Editing a two-helix minibinder against an LPS-assembly lipoprotein

The target is the LPS-assembly lipoprotein of Candidatus Puniceispirillum sp., or possibly one domain of it: MLASCSGVSIGALDSRVEADISSVAVIDTGGRAGQLYNRELRRALYVKGEASPAYDLTSTISVSSSSTLSVRGVTSTFKKMTMTAVFTLKKQDDGEVLLSDRVTADATLGTVSSLFGQDQSEAHARDRMAKLLAQRIVQQLQLYFLKNLDA

The starting binder has 85 residues: SESLSEKMLRALIIEHLKIKIKETKRRIKDVREELEEFDRRAEEEDLDPEDAREDRYERDEYVDEDANLLYQLSLYRKALREQEQ

Backbone model:
Amino acid sequence: MLASCSGVSIGALDSRVEADISSVAVIDTGGRAGQLYNRELRRALYVKGEASPAYDLTSTISVSSSSTLSVRGVTSTFKKMTMTAVFTLKKQDDGEVLLSDRVTADATLGTVSSLFGQDQSEAHARDRMAKLLAQRIVQQLQLYFLKNLDA
Amino acid sequence: SESLSEKMLRALIIEHLKIKIKETKRRIKDVREELEEFDRRAEEEDLDPEDAREDRYERDEYVDEDANLLYQLSLYRKALREQEQ
Repeated sequence: MLASCSGVSIGALDSRVEADISSVAVIDTGGRAGQLYNRELRRALYVKGEASPAYDLTSTISVSSSSTLSVRGVTSTFKKMTMTAVFTLKKQDDGEVLLSDRVTADATLGTVSSLFGQDQSEAHARDRMAKLLAQRIVQQLQLYFLKNLDA
Repeated sequence: SESLSEKMLRALIIEHLKIKIKETKRRIKDVREELEEFDRRAEEEDLDPEDAREDRYERDEYVDEDANLLYQLSLYRKALREQEQ
């Protein structure tokens, strides 16, 4: 008797989850932050190519920032940036909501004296946060599909 | 109550989660060893500015991977607790 005769294996679970992931269609989020996020999300979802879609993934992206002062009469300014994605996974055929959740990523920037240097630091932070959010959403989808195999 | 086929599927999902957790922990250890090597190089080697910048860029990729592995670990641990209840 061969071990592969069991019918279900860890490798088979991974393959089925990958197939489901490849069937997720990204519904584009508008705006500059949305464009970065959409690109990174597609890159994370479609490592082995996009299959015929069966699910829609919609998102709302927000970016915020705040300043933090340092201690005891010495002023030092740090900027904290936060990017949040609220997402929903739906079946294409009937619109059933399968999963809805929120993911957040943060970045802290030090003080920069030039507008050009500040703009570049913020752009880099947004790129990194978009990548982190995209990866975290894919991880949530992978877990969802694992828990809902042929249920 | 839970049928026999549902119990077998749940057991397989639990096994899968445990394997993923072990793999994730192993990868975190490897990533942190790489980060330690970058820190050693920055402290002990006299890198010129271009090499130091390239090292910092590469190091950032491991920092990001560590953050996402920790997130993945938290998700799988939560799911495992829920399945075993």

The site is mostly helical. Binder helix 2 runs along the target's Arg128, Leu132, Gln135, Arg136, Gln139, Gln140 and Leu143, while helix 1 meets its Ile10, Leu13 and Leu146. All structures and outcomes here come from a prediction model, so real binding may differ. Each trial edits the best design so far, called the parent sequence, and is compared with it.

What does L75E do in helix 2? The variant ranks about level with the parent sequence, which is retained. Leu75 rests against the target's Gln139 and Gln140; glutamate still touches the first and hydrogen-bonds to the second. The binder's Ala79, however, loses the target's Leu143, so gains and losses may cancel.

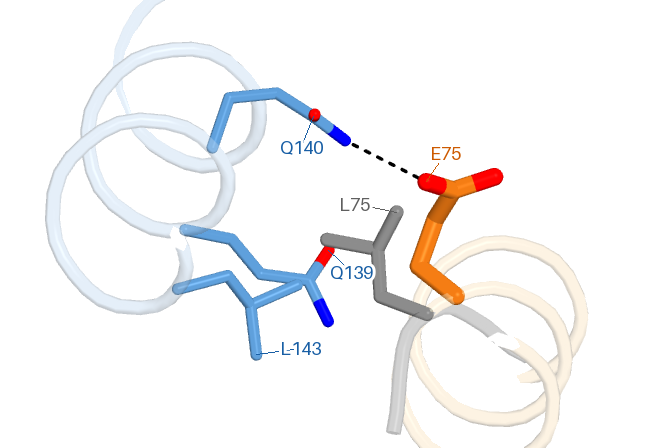
L75E near target Gln139, Gln140 and Leu143, with the old side chain gray, the new one orange and target residues blue. Throughout, dashed lines are the polar contacts of just the one model drawn; the description keeps to bonds found in a majority of the models.

How does D60L/Q72N, also in helix 2, fare? It is expected to be a stronger binder and becomes the parent sequence. Leu60, like the aspartate before it, lies against the target's Arg128, whose long aliphatic stem can suit a nonpolar neighbor. The shorter Asn72 touches the target's Gln139 without the former hydrogen bond, and the binder's Tyr76 now supplies one. Either edit could be responsible.

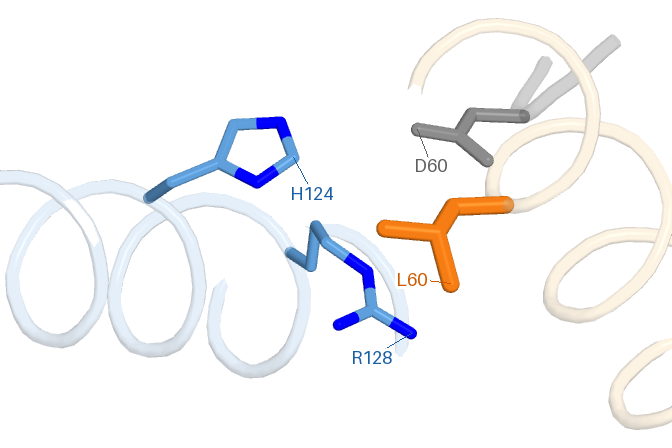
D60L with target His124 and Arg128.

What follows from Y57F, which removes a hydroxyl in helix 2? Predicted binding is essentially unchanged, and Tyr57 stays. Both rings lean on the target's His124, suggesting that the hydroxyl adds little.

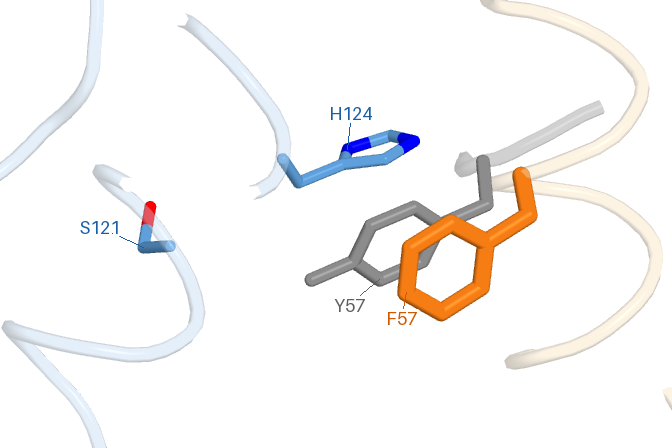
Y57F with target Ser121 and His124.

How does the design respond to Y71E in helix 2? It ranks far worse and is set aside. Tyr71 lies along the target's Arg136 and hydrogen-bonds to its Gln140. Glutamate forms a salt bridge with Arg136 but loses Gln140, and the binder shifts, with its Leu12, His16 and Tyr57 each giving up contact. An ion pair apparently cannot replace the ring and its hydroxyl.

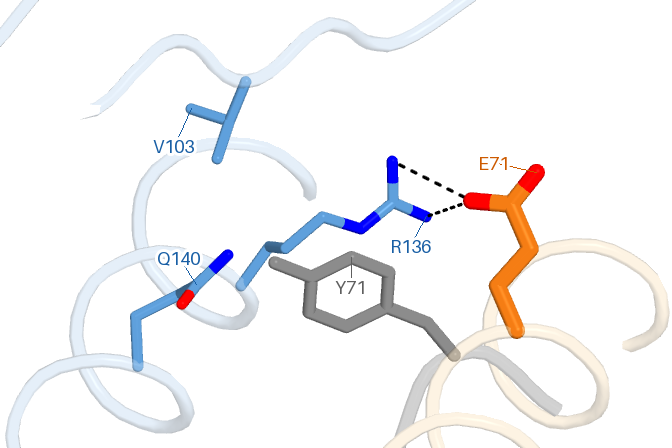
Y71E with target Val103, Arg136 and Gln140.

What happens with L12F/I13M in helix 1? The pair is predicted to bind much more weakly and is dropped. Phe12 keeps leucine's contacts with the target's Val8, Ser9 and Leu13 but loses Ile10. Met13 reaches the target's Lys147 as well as the Leu146 that isoleucine touches. The binder's Glu6 also comes near the target's Asp150. Extra bulk may seat the helix poorly and bring these like charges together, though neither edit can be singled out.

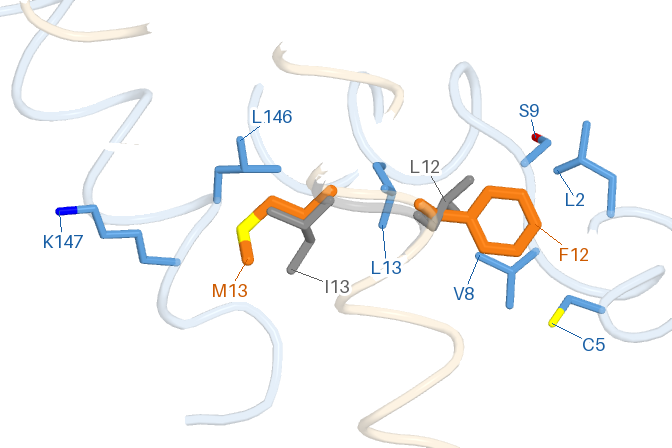
L12F/I13M with target Val8, Ser9, Leu13, Leu146 and Lys147.

Where does D64S, midway along helix 2, leave the design? A far weaker binder is expected, so Asp64 remains. The aspartate forms a salt bridge with the target's Arg128 and touches its Leu132, whereas the small, neutral serine only grazes them. The binder's Tyr57 and Leu60 lose their contacts too, suggesting that the salt bridge holds down this stretch of helix.

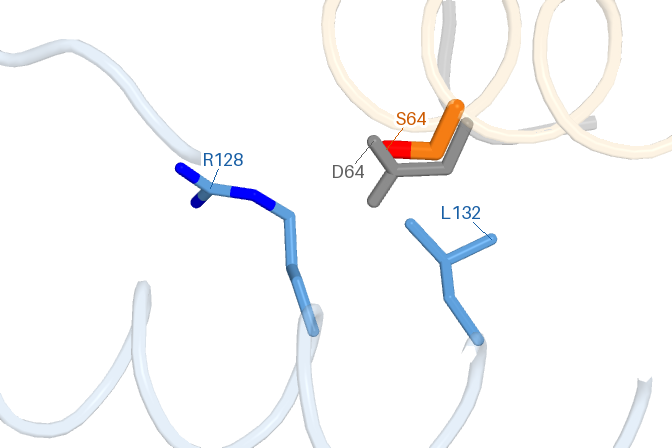
D64S with target Arg128 and Leu132.

What is the effect of Y76K, further along helix 2? The variant ranks far worse and is not kept. Tyr76 covers the target's Gln139 and Leu143 and hydrogen-bonds to the glutamine. With lysine, the model cannot place the binder reliably, so its contacts are unknown. A flexible, charged chain is plausibly a poor substitute for a broad ring over leucine.

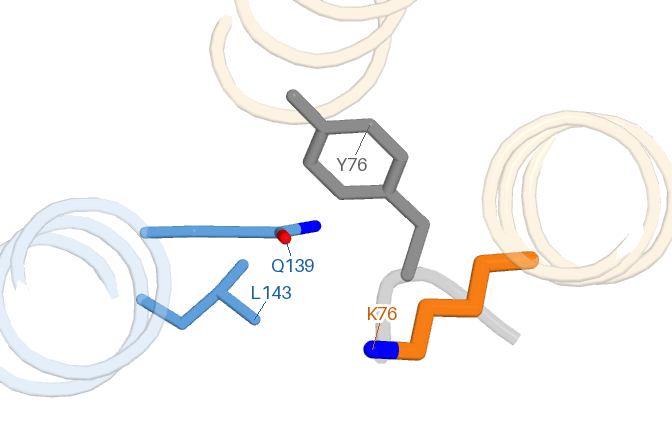
Y76K with target Gln139 and Leu143.

What comes of L12A in helix 1? It is predicted to bind more tightly and is carried forward. Leu12 touches the target's Val8, Ser9, Ile10 and Leu13, while alanine merely brushes Leu13. In exchange, the binder's Leu9 settles against the target's Leu149, Asp150 and Ala151. Less bulk at position 12 may let the helix reach this terminal loop, a reading consistent with the earlier phenylalanine variant.

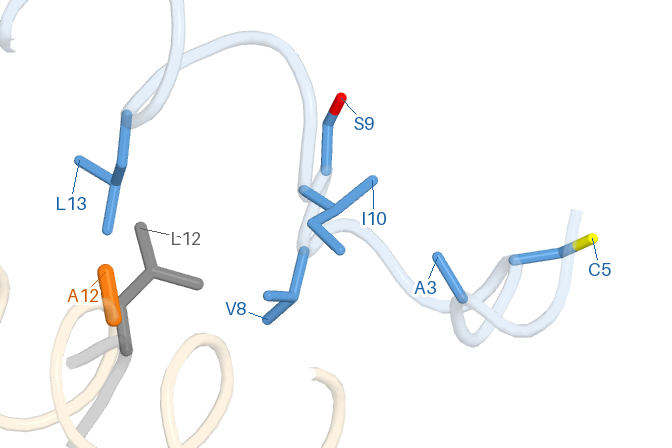
L12A with target Val8, Ser9, Ile10 and Leu13.

How does L9Y/L60E, with an edit in each helix, compare? It ranks worse, and the parent sequence stands. Tyr9 keeps the target's Leu149, adds Val8 and hydrogen-bonds to Arg16, but gives up leucine's contacts with Asp150 and Ala151. Glu60 adds a salt bridge to the existing contact with the target's Arg128, plus a hydrogen bond to its His124. Losing the loop may outweigh these polar gains, but the edits cannot be separated.

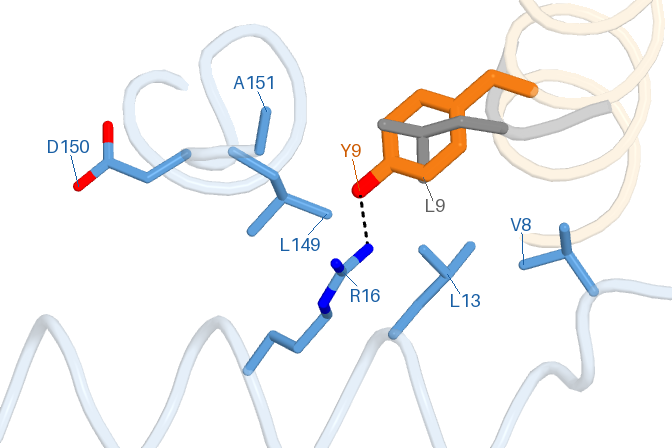
L9Y with target Val8, Arg16, Leu149, Asp150 and Ala151.

What about K20T/Y71F, again spanning both helices? Predicted binding is much weaker, and both edits are discarded. Lys20 only skims the target's Asp14, and threonine makes no lasting contact. Phe71 touches the target's Arg136 and Gln140 but cannot hydrogen-bond, and the binder's Leu75 and Tyr76 slip off the target's Leu143. As with Y71E, the Gln140 bond is gone, which points to the hydroxyl, although K20T may contribute.

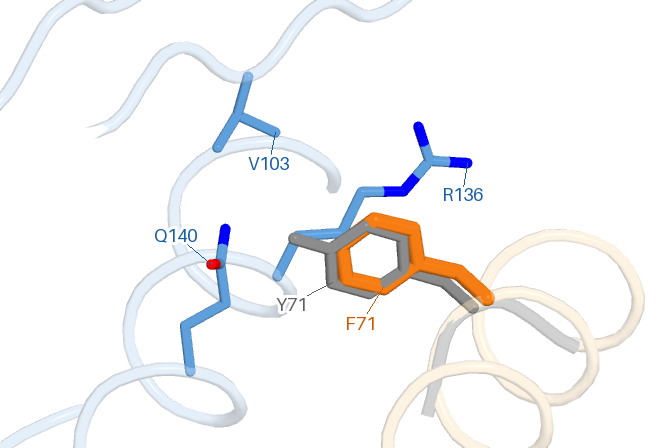
Y71F with target Val103, Arg136 and Gln140.

What does L9F/N72L bring to helices 1 and 2? This variant is expected to be a much weaker binder and goes no further. Phe9 keeps the target's Leu149 but trades Asp150 and Ala151 for Val8 and Leu13, much as tyrosine turns from the loop. Leu72 touches the target's Gln139 as asparagine does, though without a polar group. The binder's Ile19, Tyr57 and Leu60 all lose contacts. A ring at position 9 may fit poorly, but it is never tested alone.

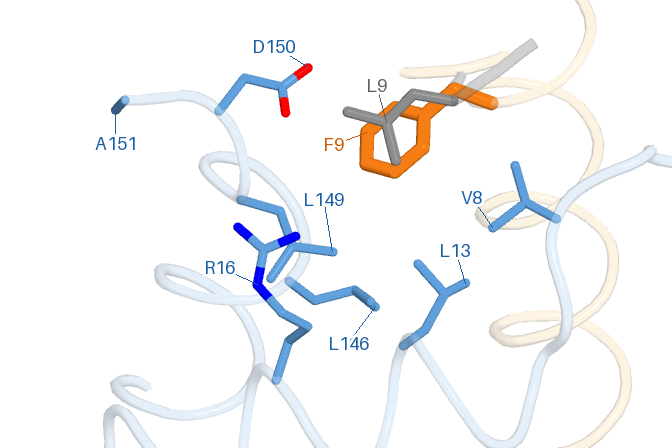
L9F with target Val8, Leu13, Leu149, Asp150 and Ala151.

How does L17A/Y57W, with a smaller side chain in helix 1 and a larger one in helix 2, turn out? It ranks far below the parent sequence, which is kept. Leu17 normally meets the target's Leu146, and Tyr57 its His124, but the variant has no dependable predicted arrangement. Lost hydrophobic contact, an oversized ring or both could be the cause.

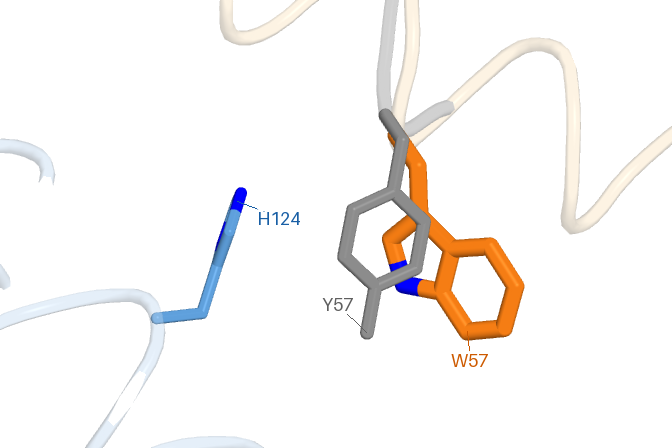
Y57W with target His124, the variant overlaid on the earlier design's pose.

What does Y57F do now that the parent sequence includes L12A? Again it ranks about the same and is not adopted. Phenylalanine preserves tyrosine's contact with the target's His124, so the ring seems sufficient in both backgrounds.

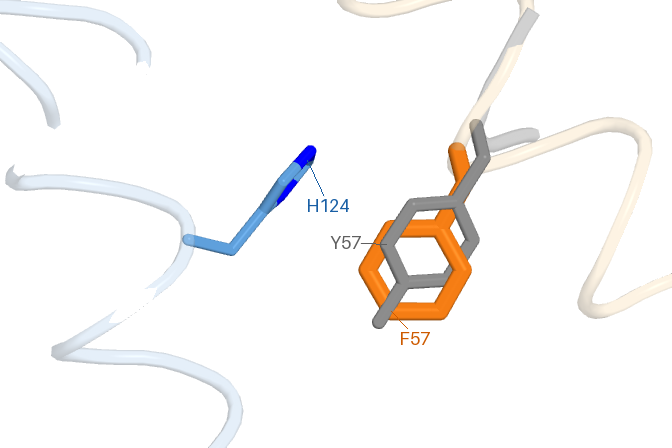
Y57F with target His124.

What happens when D64L puts a nonpolar side chain in helix 2? The design is predicted to bind far more weakly, and aspartate stays. Leucine touches the target's Arg128 but loses the salt bridge and the contact with its Leu132. Since both serine and the bulkier leucine fall short, the negative charge is probably what matters.

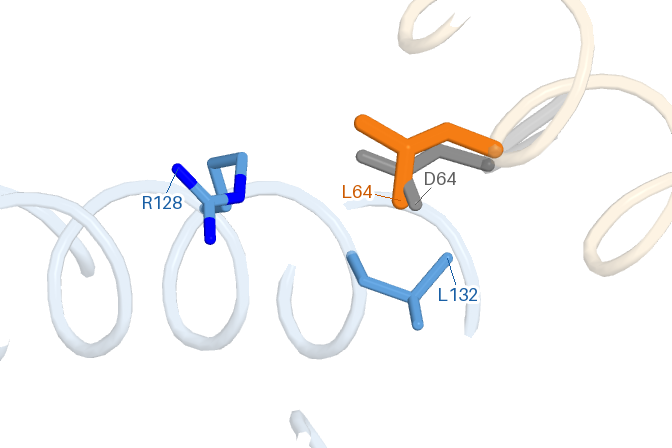
D64L with target Arg128 and Leu132.

How does L60P/Q83K in helix 2 perform? It ranks much worse and is left behind. Where Gln83 hardly reaches the target's Lys147, Lys83 lies against it, hydrogen-bonds to its backbone and forms a salt bridge with the target's Asp150. Pro60, though, abandons leucine's contact with the target's Arg128, and the binder's Tyr57 and Leu9 lose contacts as well. Proline lacks the backbone NH that a helix needs, making it the likelier cause, though this is unproven.

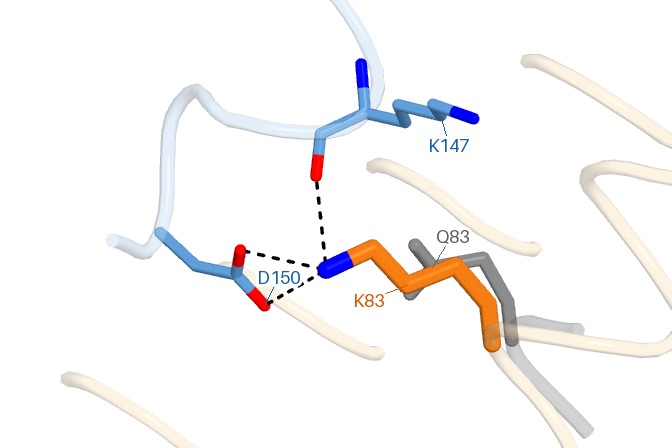
Q83K with target Lys147 and Asp150.

What does A67S change in helix 2? A stronger binder is expected, and it becomes the parent sequence. Ala67 makes only glancing contact with the target's Arg136, whereas serine hydrogen-bonds to it. The hydroxyl likely gives the arginine a partner while adding little bulk.

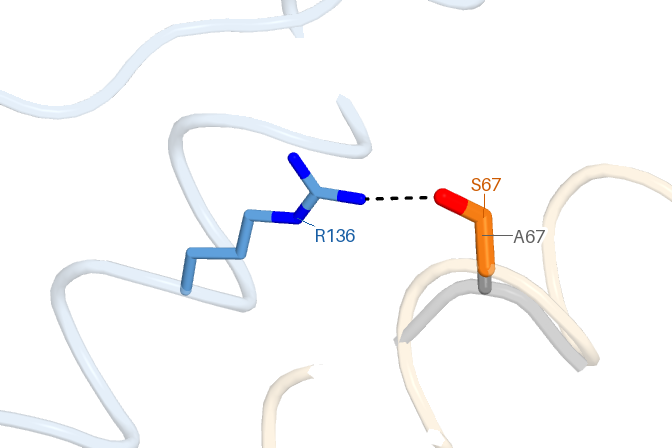
A67S with target Arg136.

And L4A, near the start of helix 1? The ranking hardly moves, and Leu4 is retained. Neither leucine nor alanine has a persistent contact with the target, which fits the lack of effect.

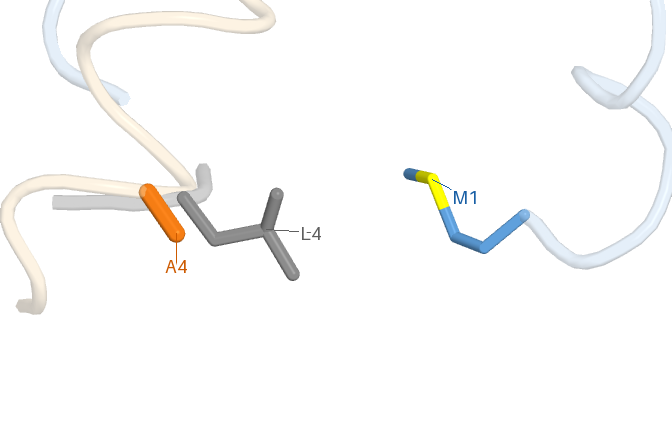
L4A with target Met1.

What results from Y71G/Q83M in helix 2? Much weaker binding is predicted, so the parent sequence is unchanged. Tyr71 ordinarily engages the target's Arg136 and Gln140, and Gln83 grazes its Lys147, but the variant cannot be positioned with any certainty. Glycine removes the ring and hydroxyl and tends to destabilize helices, so it is the more plausible cause, though Q83M is not tested alone.

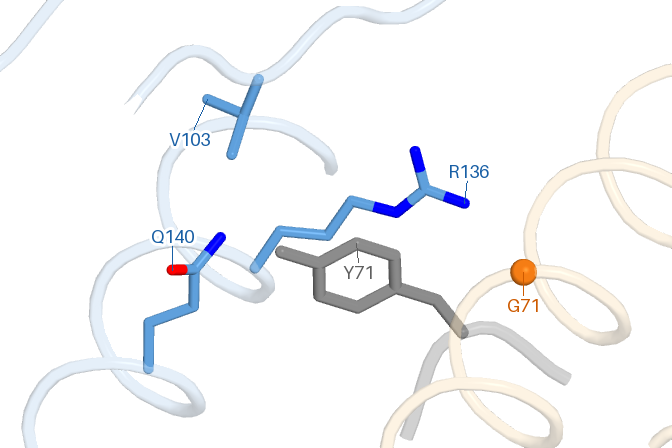
Y71G with target Val103, Arg136 and Gln140.

The best design combines L12A, D60L, A67S and Q72N, and it ranks far better than the start, with a confidently predicted interface: SESLSEKMLRAAIIEHLKIKIKETKRRIKDVREELEEFDRRAEEEDLDPEDAREDRYERLEYVDEDSNLLYNLSLYRKALREQEQ

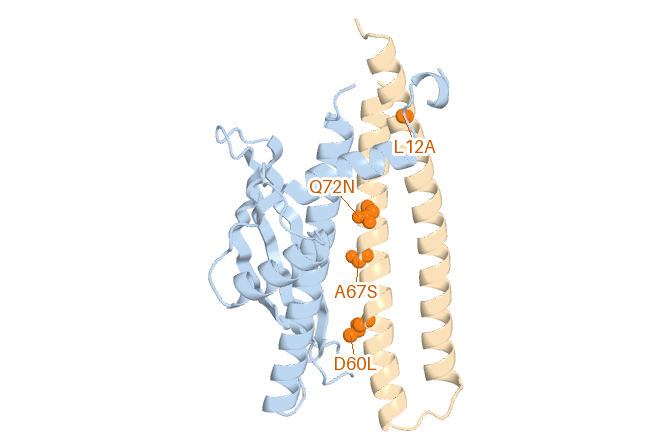
The final complex, with the target pale blue, the binder pale orange and side chains that differ from the start as orange spheres.

On helix 2, the predictions favor polar partners for the target's arginines and glutamines: an acidic Asp64 for Arg128, a small hydroxyl at 67 for Arg136, and Asn68, never varied, for Gln135 and Arg136. They also favor tyrosines at 71 and 76, which hydrogen-bond to the target's Gln140 and Gln139 while covering its Arg136 and Leu143. Binder position 57 accepts tyrosine or phenylalanine, and 75 tolerates glutamate, while Leu60 and Asn72 are supported only as a pair.

On helix 1, they favor a small residue at 12, with Leu9 against the target's terminal loop and Ile13 and Leu17 against its Leu146, although positions 9, 13 and 17 are varied only in pairs of edits. The predictions argue against neutralizing the binder's Asp64 or replacing its Tyr71 or Tyr76 and, less certainly, against rings at 9 or 12 and proline or glycine within helix 2. New salt bridges do not rescue designs that lose contacts elsewhere.